Minibinder variants against a Streptomyces anti-sigma factor antagonist

The target was an anti-sigma factor antagonist from Streptomyces.

Target sequence: MLERSGMDITTSAELSAFVIGVHGDVDLHTAPALDAALAQALREKATRTVVDLSGTGFADSSILGSLLRALRDHREQGQRLILAGPMSDLVTRLFEVTGTLAAFETAPDARAAREQ

Starting binder sequence: MSEEEKEEAKKKLRKLKAGYSKKLRKTYNQIKAAGGTDKKIIKKLKALIKPDFAAFLKEEALN

Predicted starting complex, target first:
């Protein structure tokens, strides 16, 4: 059995929302699992995708790559992509320093993201 | 630029990103240990994010 990454992705499909829980670190090795979940979200009936970042500790630019590509893809299909916090210090700084936060719709937590 | 030249450039950028990612993770662990209040460590964190993102942008431009 091959060694698996230190990240786990959970998904929950509801009528109006597809919720992706990111648990652990996002880097070059773990981003493909996040990418797969984001691609699955586009195939669901729900009109919105929620990426719950509350379980994400460490992240590098790999998470930005995944999320920016997903944003483009969701916009092309008329689906909303919402980032749910609370975000770690590092994830917060990553969005702030790169100036990318304004591109995304955000919510304070996954419950709020499902309803807004 | 040829596809071979693009792939070599991407390989170099991925190596740079891996180096910045390693340093970024070390800095993040220092912030966690300090409770997230050390201005010097937070400044270092921000200084590592910039080149990590720049390498990402350069790689995306090759696609």
């Amino acid at each position: 059995m091959l060694e698996r990454s230190g990240m786990d992705i959970t998904t929950s499909a509801e009528l109006s929302a597809f919720v992706i829980g990111v648990h652990g670190d996002v880097d070059l090795h773990t981003a493909p699992a996040l990418d797969a979940a984001l691609a699955q979200a586009l195939r669901e009936k729900a009109t919105r995708t929620v990426v719950d970042l509350s379980g994400t500790g460490f992240a590098d630019s790999s998470i930005l790559g995944s999320l920016l590509r997903a944003l483009r893809d969701h916009r092309e299909q008329g689906q909303r992509l919402i980032l749910a916090g609370p975000m770690s210090d590092l994830v917060t700084r990553l969005f702030e320093v790169t100036g990318t936060l304004a591109a995304f719709e955000t919510a304070p937590d996954a419950r709020a993201a499902r309803e807004q | 630029m040829s596809e071979e030249e693009k792939e070599e450039a991407k390989k170099k950028l991925r190596k740079l990103k891996a180096g910045y990612s390693k340093k970024l993770r070390k800095t993040y662990n220092q912030i966690k240990a300090a409770g997230g209040t050390d201005k010097k460590i937070i400044k270092k964190l921000k200084a590592l994010i910039k080149p990590d993102f720049a390498a990402f942008l350069k790689e995306e431009a090759l696609n």

Every structure and binding outcome here was predicted by computation, not measured.

The first mutant changed binder Ser21 to Asp. Predicted verdict: a loss. Ser21, in helix 1, had hydrogen-bonded to target Asp60. The aspartate bonded to target Ser61 instead, but put a negative charge beside Asp60. Repulsion probably explained why the binder shifted, losing some of helix 2's packing on target Arg93 and Val97.

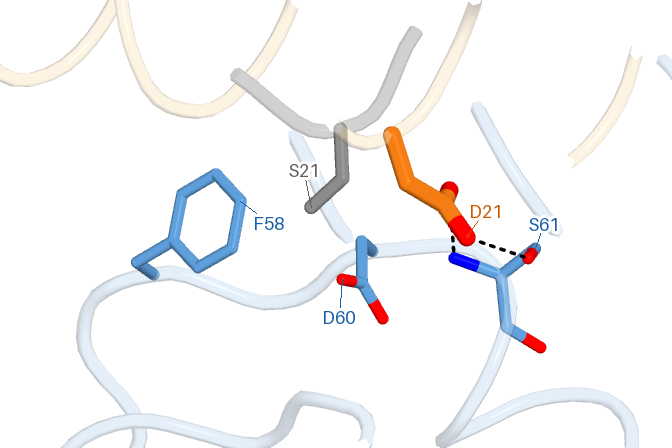
Ser21 to Asp near target Phe58, Asp60 and Ser61, with the old side chain gray, the new one orange and target residues blue. These views use one predicted model apiece and draw its polar contacts as dashes; the text goes by what most predictions agree on, which may be fewer bonds.

Swapping binder Tyr28 to Asp greatly weakened predicted binding. The tyrosine, in helix 1, had rested against target Gly57, Phe58 and Leu90, a largely nonpolar patch likely to suit a ring better than a small charged group. The mutant had no reliable pose.

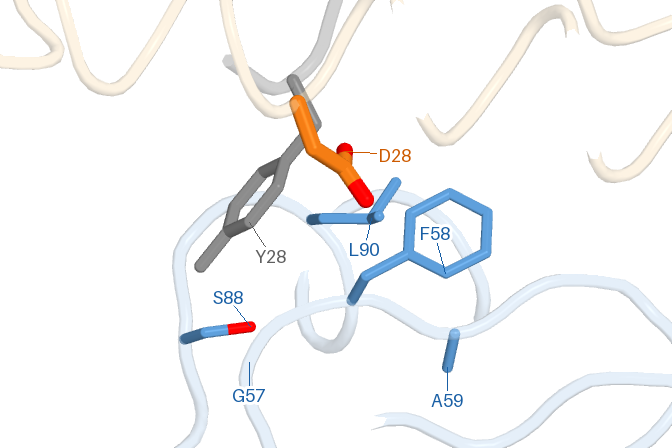
Tyr28 to Asp, overlaid on the earlier pose, near target Gly57, Phe58 and Leu90.

The binder's Tyr28 to Val mutant was predicted to bind far less strongly than the running best, still the starting design. It could not be placed with confidence either. Being nonpolar was apparently not enough, as valine lacks the reach and broad face of the ring.

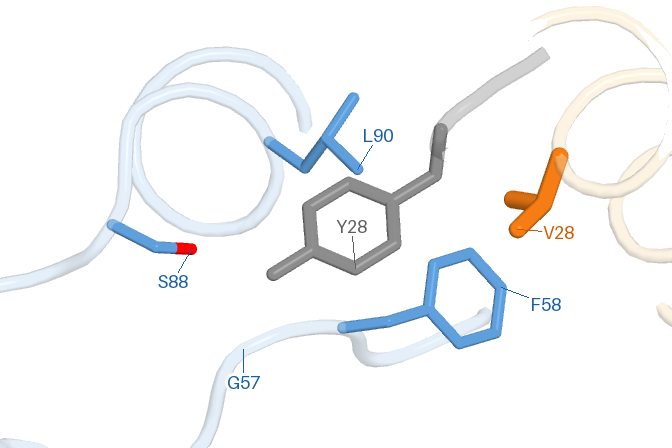
Tyr28 to Val beside target Gly57, Phe58 and Leu90.

With binder Phe56 to Leu, predicted binding improved. Leucine lay against target Ser61 and Gly65, just as phenylalanine had from this helix 2 position. Elsewhere, binder Lys17 gained a salt bridge to target Asp60 and a hydrogen bond to Ser61, so the smaller side chain may have let the binder settle better. This mutant became the running best.

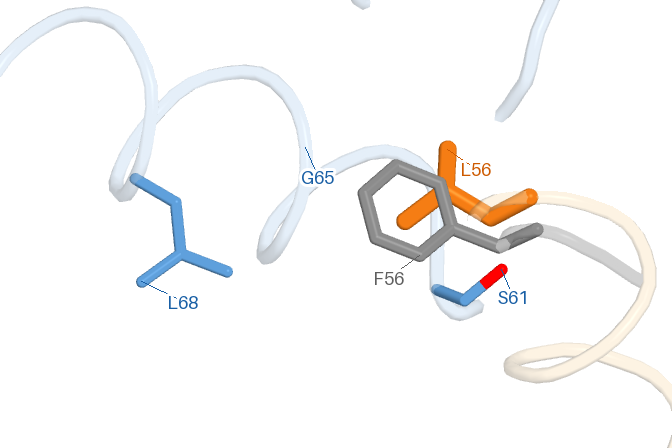
Phe56 to Leu beside target Ser61, Gly65 and Leu68.

Binder Tyr28 to Asp was tried again, now alongside Leu56. Computed verdict: a large loss. Without the ring on target Gly57, Phe58 and Leu90, no dependable pose emerged.

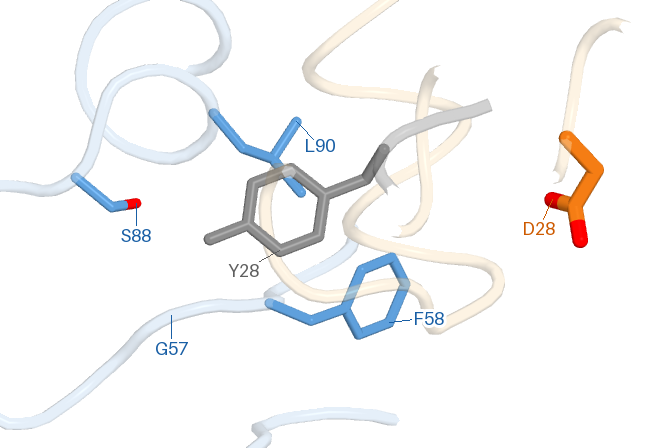
Tyr28 to Asp, superimposed on the earlier pose, with target Gly57, Phe58 and Leu90.

The consequence of binder Leu24 to Met was much weaker predicted binding. Both side chains reached from helix 1 to target Phe58 and Asp60, so the local contacts did not explain the drop. The binder moved, however, and its Lys17 lost the bonds to target Asp60 and Ser61, which may have contributed.

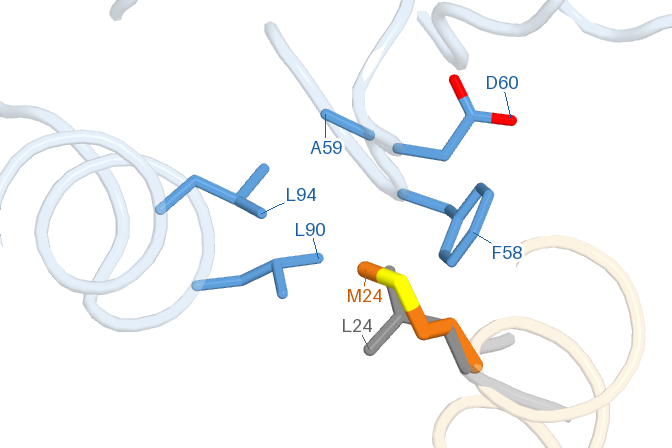
Leu24 to Met near target Phe58, Ala59 and Asp60.

A mutant with binder Ser21 to Tyr was expected to bind far less strongly than the running best. Serine's small hydroxyl had bonded to target Asp60, and a bulky ring probably could not fit the same space, though the mutant's placement was too uncertain to confirm a clash.

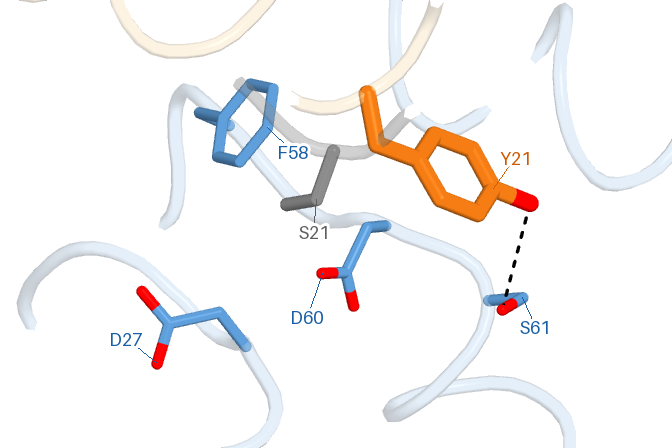
Ser21 to Tyr near target Asp27, Phe58, Asp60 and Ser61.

With binder Leu16 to Ile and Leu24 to Met together, modelled binding weakened sharply. Leu16, in helix 1, had made no lasting contact with the target, whereas Leu24 had touched target Phe58 and Asp60. No trustworthy pose remained. Met24 alone had already been costly in this background, so the part played by Ile16 was unclear.

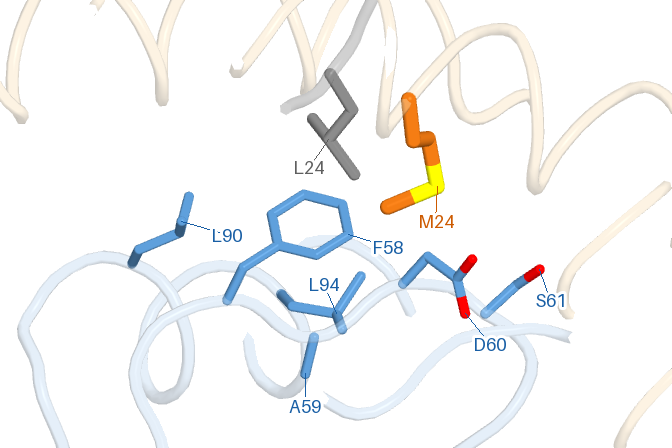
Leu24 to Met near target Phe58, Asp60 and Ser61.

The next swap was binder Arg25 to Gly. Predicted verdict: a large loss. From helix 1, the arginine had formed salt bridges with target Asp25 and Asp27 and leaned on target Phe58. Glycine offers neither charge nor packing surface and tends to loosen helices, any of which could explain why the mutant found no clear position on the target.

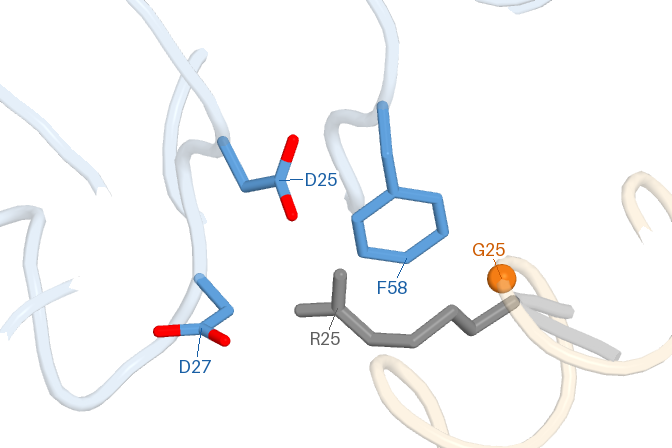
Arg25 to Gly, overlaid on the earlier pose, with target Asp25, Asp27 and Phe58.

Changing binder Arg25 to Asn also greatly weakened computed binding, and left the pose uncertain. Asparagine is polar, but short and neutral. Taken with the glycine result, this suggested that target Asp25 and Asp27 called for a long, positively charged partner.

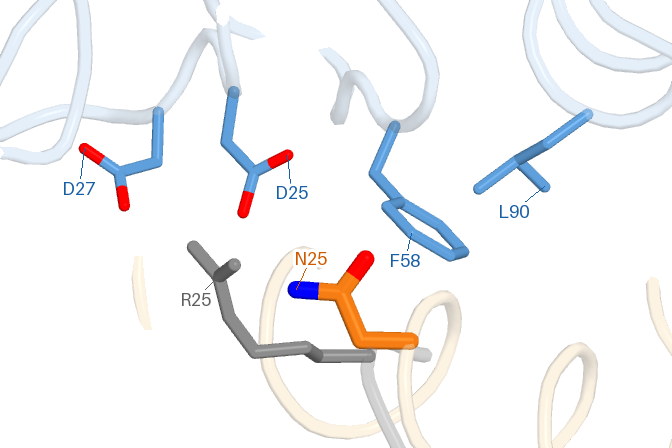
Arg25 to Asn beside target Asp25, Asp27 and Phe58.

The binder's Leu24 to Ile mutant was predicted to bind much less strongly than the running best. Leucine had fitted against target Phe58 and Asp60, but its isomer gave no credible pose. Isoleucine branches closer to the backbone, so shape seemed to matter here beyond size and hydrophobicity.

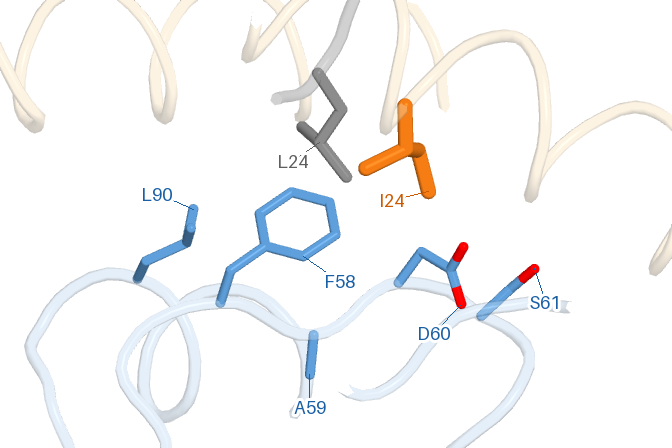
Leu24 to Ile near target Phe58, Ala59 and Asp60.

With binder Leu56 to Asp, predicted binding fell steeply. Aspartate still touched target Ser61 but no longer Gly65, and binder Lys17 lost its links to target Asp60 and Ser61. This spot had accepted two nonpolar side chains, and a carboxylate, which is costly to pull out of water, probably suited it poorly.

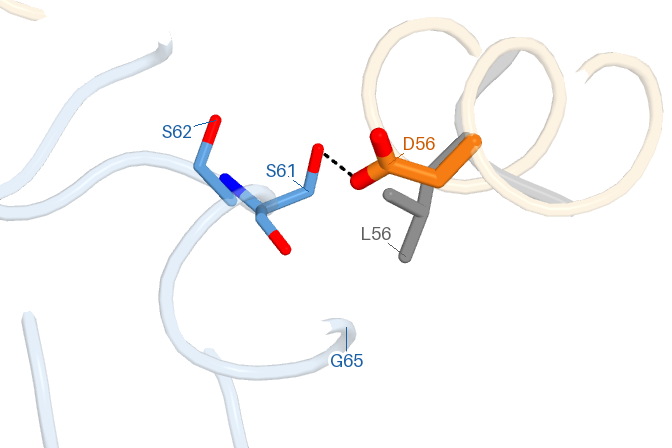
Leu56 to Asp beside target Ser61, Ser62 and Gly65.

Binder Glu59 to Ile came next. Modelled verdict: a gain. Neither residue at this helix 2 position touched the target consistently, so direct contacts offered no explanation. Elsewhere, binder Lys17 traded target Ser61 for target Leu28, binder Lys46 regained packing on target Arg93, and binder Tyr28 left target Gly57. The effect may have been indirect. Ile59 joined Leu56 in the running best.

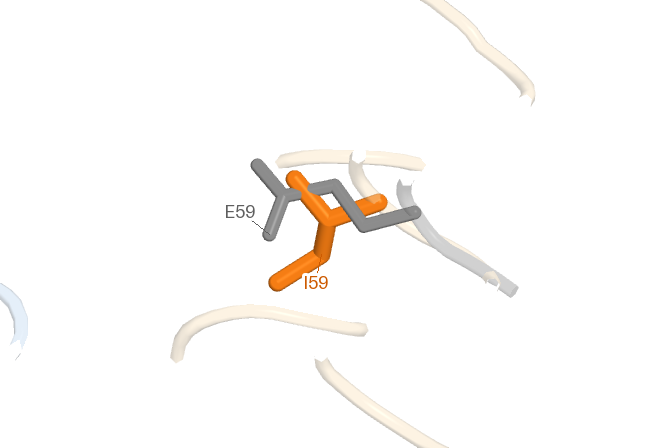
Glu59 to Ile, with no target residue near enough to be drawn.

Combining binder Leu24 to Met with Tyr28 to Asp severely weakened predicted binding. Both original residues had packed against target Phe58, and the mutant could not be reliably positioned. The earlier single swaps suggested that Asp28 could have been enough, but this pair did not separate the two effects.

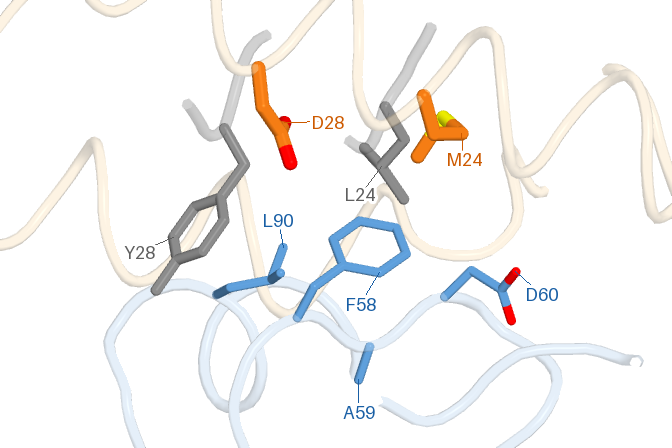
Leu24 to Met and Tyr28 to Asp, overlaid on the earlier pose, near target Phe58, Asp60 and Leu90.

A mutant with only binder Tyr28 to Asp was computed to bind far less strongly than the running best. It too lacked a settled pose, so replacing the ring that covered target Phe58 and Leu90 was damaging without any change at binder position 24.

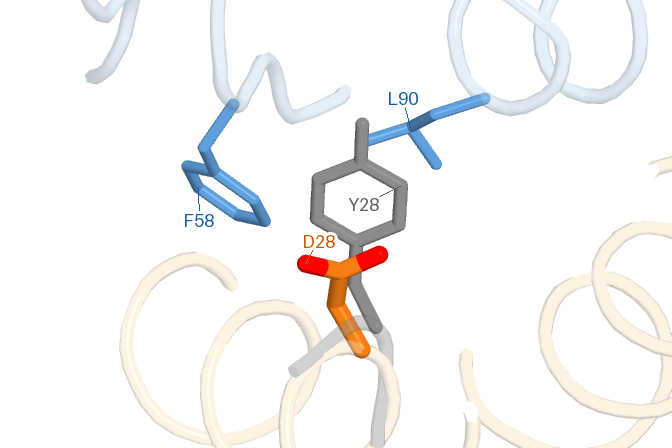
Tyr28 to Asp, set on the earlier pose, beside target Phe58 and Leu90.

With binder Tyr28 to Val in the same background, expected binding weakened greatly. Again there was no convincing pose, consistent with valine being too short to span target Phe58 and Leu90.

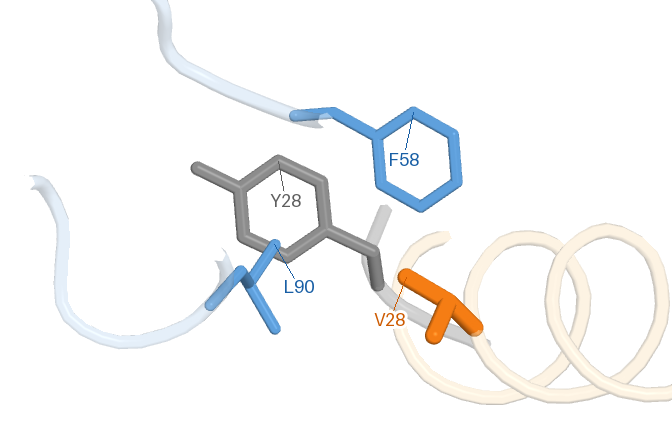
Tyr28 to Val beside target Phe58 and Leu90.

Another mutant took binder Ile49 to Met. Predicted verdict: about neutral. Methionine kept isoleucine's contacts from helix 2 to target Arg93, Leu94 and Val97, suggesting that this surface tolerated more than one nonpolar shape. Binder Lys17 recovered a hydrogen bond to target Ser61 without evident benefit, and the running best kept Ile49.

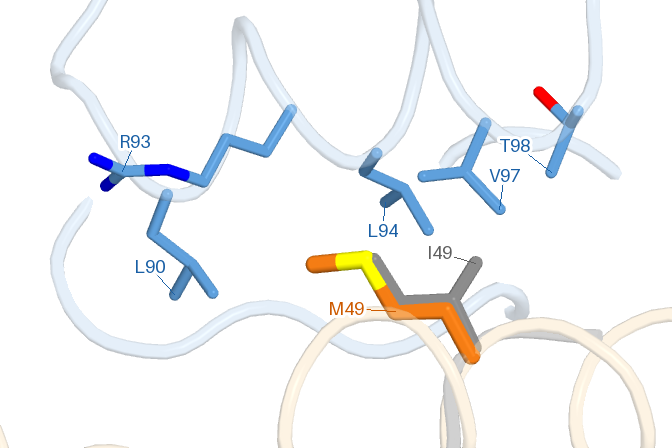
Ile49 to Met near target Arg93, Leu94 and Val97.

The consequence of binder Leu24 to Met with Ile41 to Leu was stronger predicted binding. Met24 kept leucine's contacts with target Phe58 and Asp60, while position 41, in helix 2, had no persistent target contact before or after. Binder Lys46 no longer held its positive charge close to that of target Arg93, which may have helped. Met24 had been costly before Ile59 and Leu41 were present, so its effect seemed to depend on the surrounding sequence. Leu41 was never tried alone, and neither swap could take the credit. Both entered the running best.

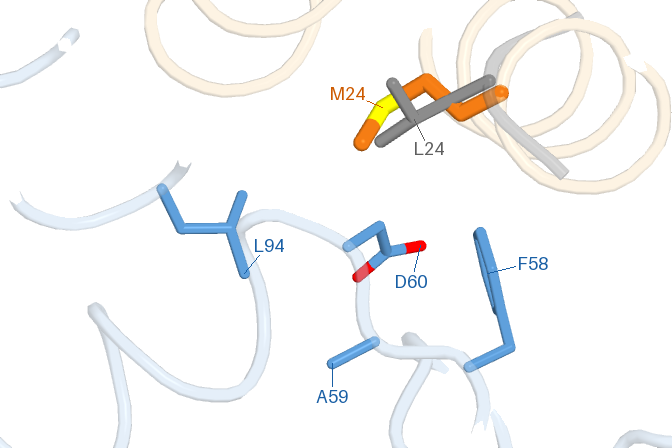
Leu24 to Met near target Phe58, Asp60 and Leu94.

The binder's Arg14 to Leu mutant was predicted to bind about as strongly as the running best. The arginine, in helix 1, had lain against target Leu28, which the new leucine only grazed. That contact apparently contributed little, and the swap was not kept.

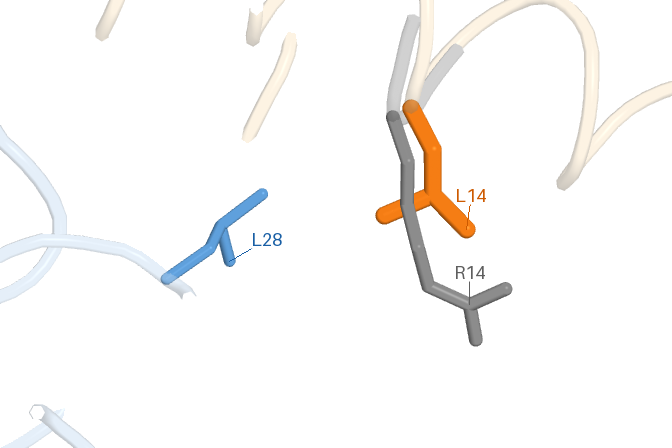
Arg14 to Leu beside target Leu28.

The best design overall carried Leu24 to Met, Ile41 to Leu, Phe56 to Leu and Glu59 to Ile. Its interface was modelled with confidence, and its predicted binding ranked far above that of the starting design.

Final binder sequence: MSEEEKEEAKKKLRKLKAGYSKKMRKTYNQIKAAGGTDKKLIKKLKALIKPDFAALLKIEALN

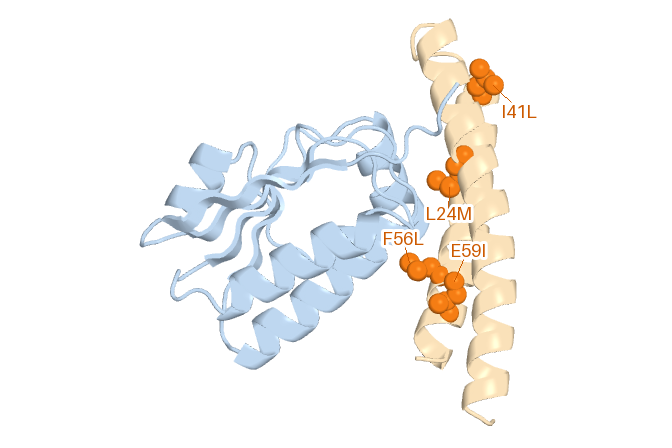
The whole final complex, with the target pale blue, the binder pale orange and side chains that differ from the start as orange spheres.

On binder helix 1, the predictions favored a small, neutral hydrogen-bonding residue at 21 for target Asp60, a long positive side chain at 25 for target Asp25 and Asp27, and an aromatic ring at 28 over target Phe58 and Leu90. Serine, arginine and tyrosine filled those roles better than every replacement tried. Binder position 24 suited a nonpolar side chain against target Phe58: leucine, or methionine in a design that also held Leu41 and Ile59.

On helix 2, they favored isoleucine or methionine at 49 against target Arg93, Leu94 and Val97, and leucine over phenylalanine at 56 beside target Ser61. The final model also had binder Asp52 hydrogen-bonded to target Ser61, binder Phe53 against target Leu64, Leu68 and Thr98, and binder Glu60 paired with target Arg69, though no swap tested these. In the binder, the predictions argued against aspartate at 21, 28 or 56, a bulky ring at 21, isoleucine at 24, and short side chains at 25 or 28.